Designing a minibinder for a Neisseria Fis-like protein

The target is a putative Fis-like DNA-binding protein from Neisseria meningitidis serogroup B: MPHTLPDISQCIRQNLEQYFKDLNGTEPCGVYDMVLHQVEKPLLVCVMEQCGGNQSKASVMLGLNRNTLRKKLIQHGLL

The starting design is an 82-residue minibinder: MTEKEELLELLARLAPNYGPHIEKYIFKYLDRLEEEGSISKEKREELIRKFIRVLEEEDIDNPFLMVRIFNELVEEALEEEQ

Folding the sequences together gives this model.
Amino acid sequence: MPHTLPDISQCIRQNLEQYFKDLNGTEPCGVYDMVLHQVEKPLLVCVMEQCGGNQSKASVMLGLNRNTLRKKLIQHGLL
Amino acid sequence: MTEKEELLELLARLAPNYGPHIEKYIFKYLDRLEEEGSISKEKREELIRKFIRVLEEEDIDNPFLMVRIFNELVEEALEEEQ
């Protein structure tokens, strides 16, 4: 029986495979930042919602120091 | 301000982490199409304007989708040039 949760690894693979096709042989670059952005933003959104917007609580939950979390929130337009 | 400059400013705002990679892809593709005569300078500017409009109206923050959308716009433009 299939598992009930979507597979993050499969989602990343499928999106990258299609992206490489869409480039039509153009050299891909910046893929690490592209994937990180796509994964990091929803992670931050979900954790901030769980924590009621409390950055100190969210930083503990994420395992990030407070300054790192704040920088990432600004970077993604969540602050 | 040119259409290119407007797109670059938009990507810097919407996609600071990956915008330069999208820029590189788009302009390399447009340069090739114009160099080979597949699109005119006017069509190039029209494509850039259309892409800007889609990104703004749909609030897109997905580099993989940006590339896919741009490719679709190019394909539509090439069909219209016939």

The site combines helices and a loop, with target Y19, L23 and M34 offering nonpolar surface beside polar D22, T26 and Q38. The binder meets it mainly through helices 2 and 4. Every structure and binding effect described here is computed rather than measured. Each trial alters the working design, meaning the best so far.

1. If the P16G, N17P, Y18Q variant were made, would it lose grip on the target? No, its predicted grip stays about the same. Binder P17, in a loop, loses asparagine's hydrogen bond to target H37. On helix 2, binder Q18 also leaves H37, but keeps target M34 and bonds to the backbone of target G30. These shifts may cancel, and the changes are dropped.

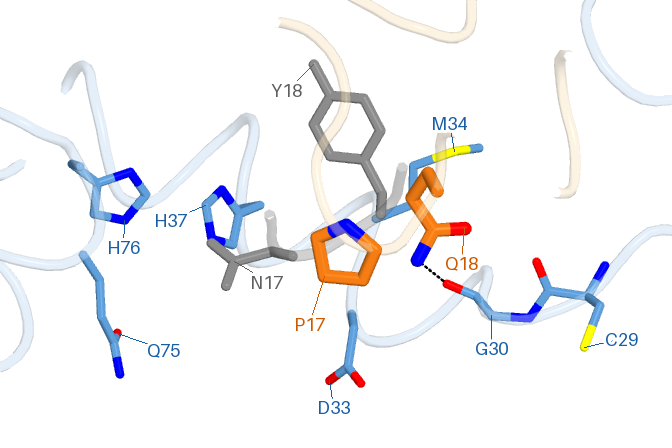
Y18Q and N17P near target G30, M34 and H37, with old side chains gray, new ones orange and target residues blue. In every panel, a dashed line is a polar contact in that particular model; only those that persist from model to model count as bonds in the text.

2. Judge the Y29R, F64M, L78I variant: does binding drop? No, it is predicted to hold steady. On helix 4, binder M64 keeps phenylalanine's contacts with target L16, Y19 and M34, trading V35 and Q38 for N15, so a flexible nonpolar chain seems acceptable here. Binder R29 only grazes target N24, and binder I78 makes no lasting contact. The working design stands.

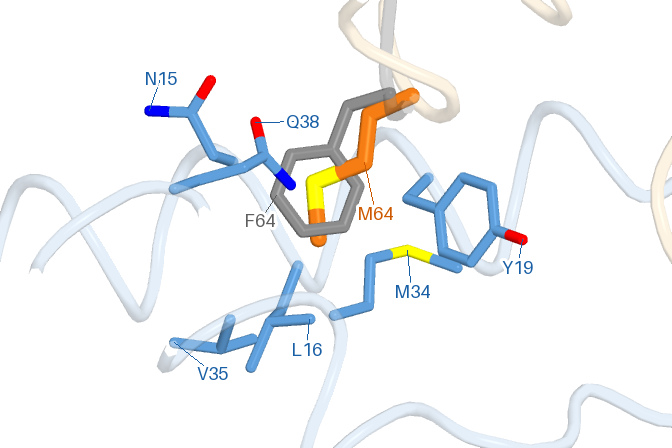
F64M among target N15, L16, Y19 and M34.

3. How does the L14R, Y18Q variant stack up against the working design? Roughly level in predicted binding. Binder Q18 again exchanges packing against target H37 for a hydrogen bond to the target G30 backbone, perhaps an even trade. Binder position 14, on helix 1, has no stable contact before or after. Neither change is kept.

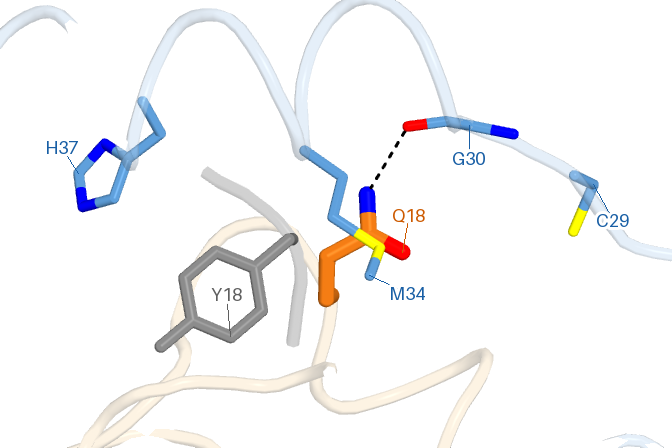
Y18Q beside target G30, M34 and H37.

4. If we make D61S, N62S and R68Y, do we lose affinity? Yes, predicted affinity falls. In the working design, binder loop residues D61 and N62 between them engage target H37, Q38 and K41, while binder R68 on helix 4 pairs with target D22. Neutral replacements cannot form the salt bridges to target K41 and D22, which may matter, but the variant cannot be placed reliably. It is dropped.

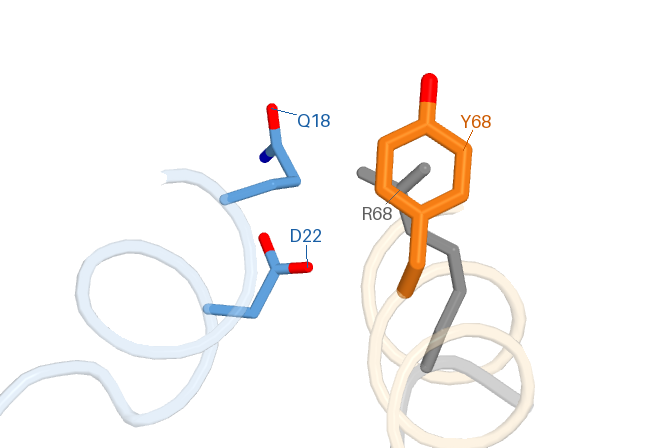
R68Y with target Q18 and D22.

5. What verdict would you give Y25F with F64M? Favourable; predicted binding goes up. On helix 2, binder F25 lacks tyrosine's hydroxyl and its bond to the target D22 backbone, yet still rests against target L23 and T26. Binder M64 packs as in trial 2. That trial's level result hints that the less polar ring helps, though neither change is tested alone. Both enter the working design.

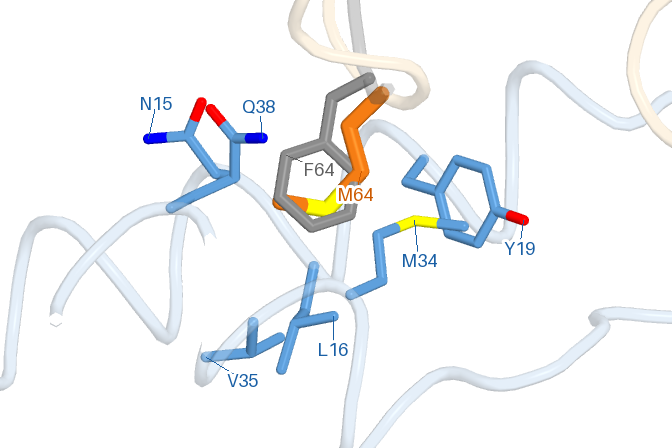
F64M facing target L16, Y19, M34 and Q38.

6. What happens to binding when the binder carries Y18N and H21I? It is expected to stay about level. The shorter binder N18 touches target M34 but loses tyrosine's backbone hydrogen bonds. Nearby on helix 2, binder I21 gives up a hydrogen bond to target Y19 and adds packing against target L23, which may compensate. The working design is unchanged.

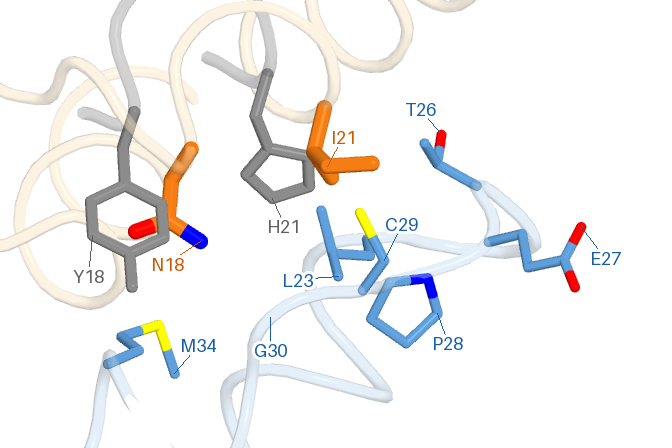
H21I and Y18N near target L23, P28, C29 and M34.

7. Would an H21Y, M64I variant lose grip? No, its modelled grip is much the same. Binder Y21 reaches target L23 and bonds to the target E27 backbone instead of Y19. The branched binder I64 keeps target Y19 and gains Q38, but leaves N15, L16 and M34. Gains may offset losses, and neither change is kept.

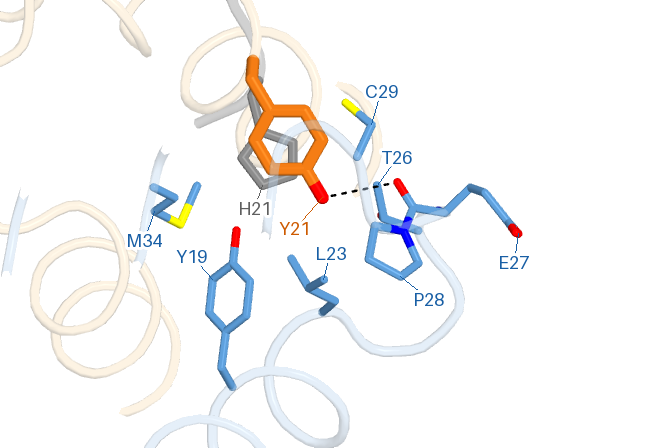
H21Y beside target Y19, L23, E27 and C29.

8. Judge the Y29Q, N71Y variant: does binding drop? Yes, predicted binding drops sharply. On helix 4, binder Y71 keeps asparagine's contacts with target D22 but loses the hydrogen bond to target N24. Binder Q29 stays at the fringe. Binder H21 and M64 also lose contacts, so the bulky ring may unsettle the wider fit. Both changes are discarded.

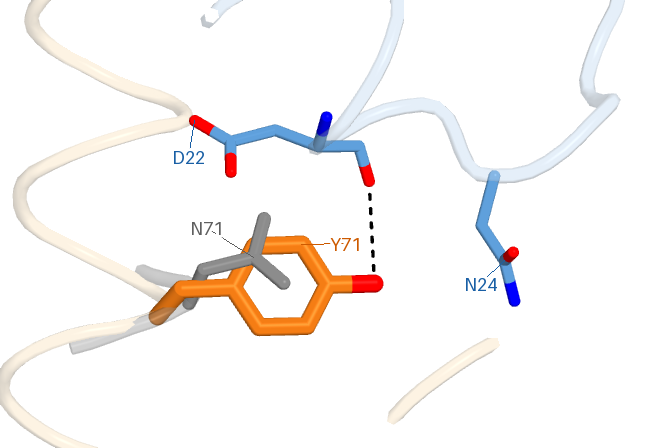
N71Y with target D22 and N24.

9. How does the Y29N, N71A variant compare with the working design? Probably behind it in predicted binding. Binder A71 still touches target D22, but its methyl group cannot hydrogen-bond to target D22 or N24. Binder N29 has no lasting contact. This suggests a small amide suits binder position 71, although both trials there also alter position 29. The working design stands.

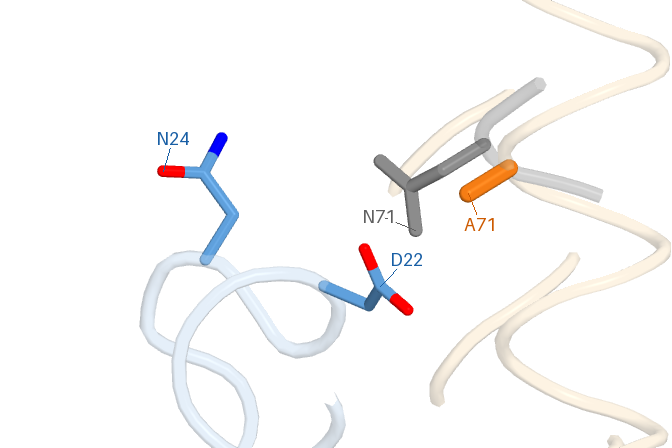
N71A with target D22 and N24.

10. If we make Y18Q and K28E, do we lose affinity? No, we are predicted to gain it. On helix 2, binder K28 only brushes the target loop, whereas E28 can accept a hydrogen bond from target T26. Binder Q18 keeps target M34 and now bonds to the target C29 backbone. Earlier variants with Y18Q come out level, which points toward the glutamate without isolating it. Both changes carry forward.

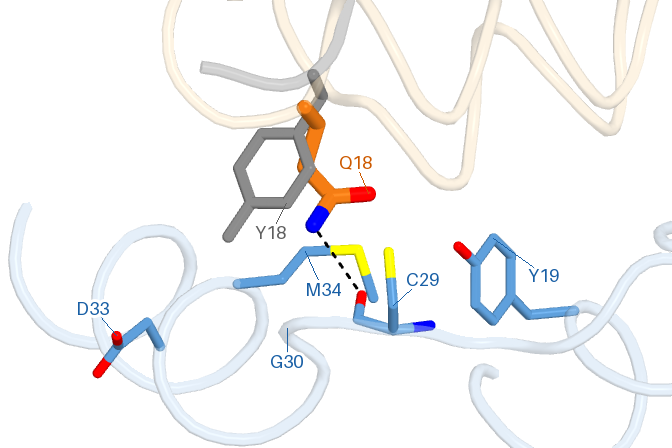
Y18Q near target C29, G30 and M34.

11. What verdict would you give T2S, L14R and I26A? Mildly favourable; computed binding rises slightly. These binder positions, in the opening loop, helix 1 and helix 2, make no stable target contact before or after. Binder M64 regains target L16, but the contacts offer no clear explanation. All three join the working design.

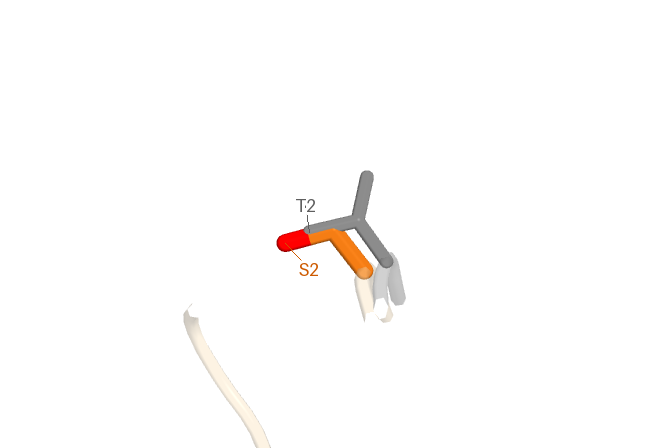
T2S, with no target residue near enough to draw.

12. What happens to binding when the binder carries H21L, F25T and E28L? It is predicted to deteriorate. The leucines cannot keep the side-chain hydrogen bonds to the target E27 backbone and target T26. Binder T25 adds bonds to target L23 and T26, but these may not repay those losses and the missing aromatic ring. The changes are dropped.

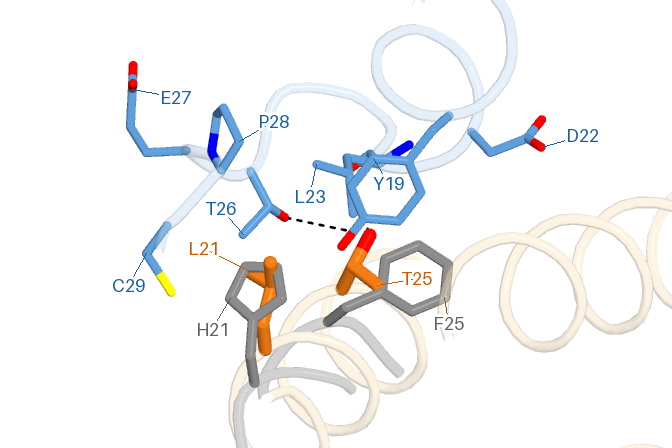
H21L and F25T along target L23, T26, E27 and C29.

13. If the P63Q, V67D variant were made, would it lose grip? Yes, its predicted grip loosens greatly. On helix 4 of the working design, binder P63 lies against target M34 and Q38, and binder V67 against target Y19, D22 and L23. Aspartate would plausibly bury a charge beside acidic target D22, while glutamine removes proline's rigidity. The variant has no dependable modelled position to confirm either idea, and it is discarded.

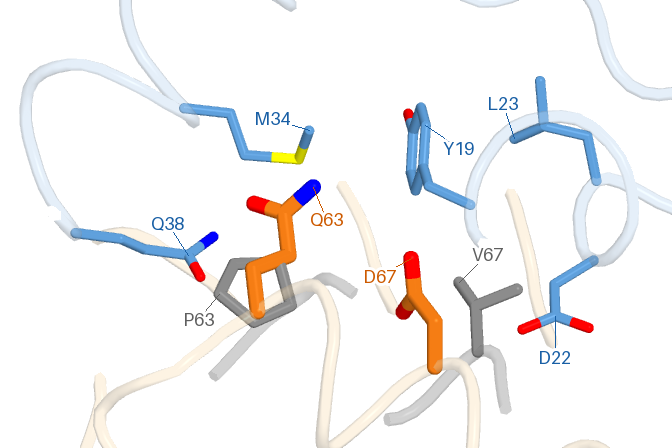
V67D and P63Q with target Y19, D22, L23, M34 and Q38.

14. Judge the F25Y, E28K variant: does binding drop? Yes, it drops in the prediction. Both changes restore starting residues. Binder Y25 recovers its bond to the target D22 backbone, but binder K28 loses target T26, and binder R68 loses its salt bridge to target D22. This supports binder F25 and E28 as a pair, and both stay.

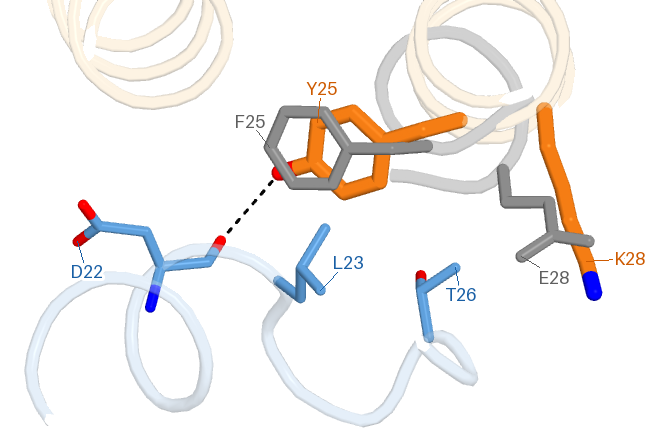
F25Y and E28K beside target D22, L23 and T26.

The best design carries T2S, L14R, Y18Q, Y25F, I26A, K28E and F64M: MSEKEELLELLARRAPNQGPHIEKFAFEYLDRLEEEGSISKEKREELIRKFIRVLEEEDIDNPMLMVRIFNELVEEALEEEQ

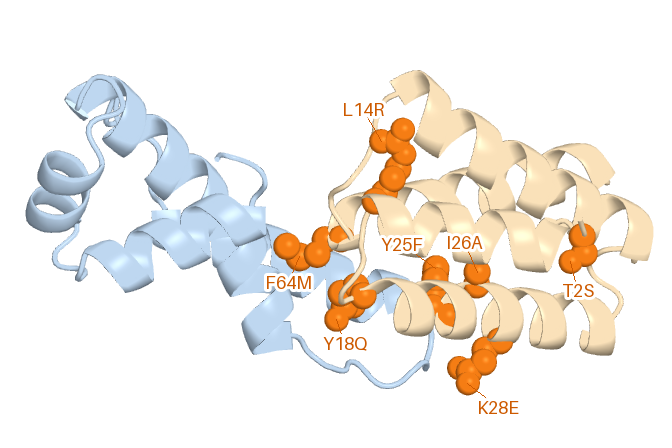
The final complex, with the target pale blue, the binder pale orange and side chains that differ from the start as orange spheres.

Its predicted binding is far better than the starting design's, with moderate confidence in the modelled interface. Because changes come in groups, preferences at single positions remain inferences.

On binder helix 4, the predictions favor nonpolar P63, M64 and V67 over the patch around target Y19, L23 and M34, with some latitude at binder position 64. Alongside, they favor a positive binder R68 against target D22, and the small amide of binder N71 bridging target D22 and N24.

On binder helix 2, they favor aromatic F25 against target L23 and T26, together with a hydrogen-bond acceptor, binder E28, for target T26. Binder Q18 and H21 bond to the target loop's backbone, though both positions accept alternatives. The predictions disfavor variants that put polar or charged side chains at binder 63 and 67, replace binder Y29 and N71, strip the charges from binder D61 and R68, or give up binder F25 and E28 together.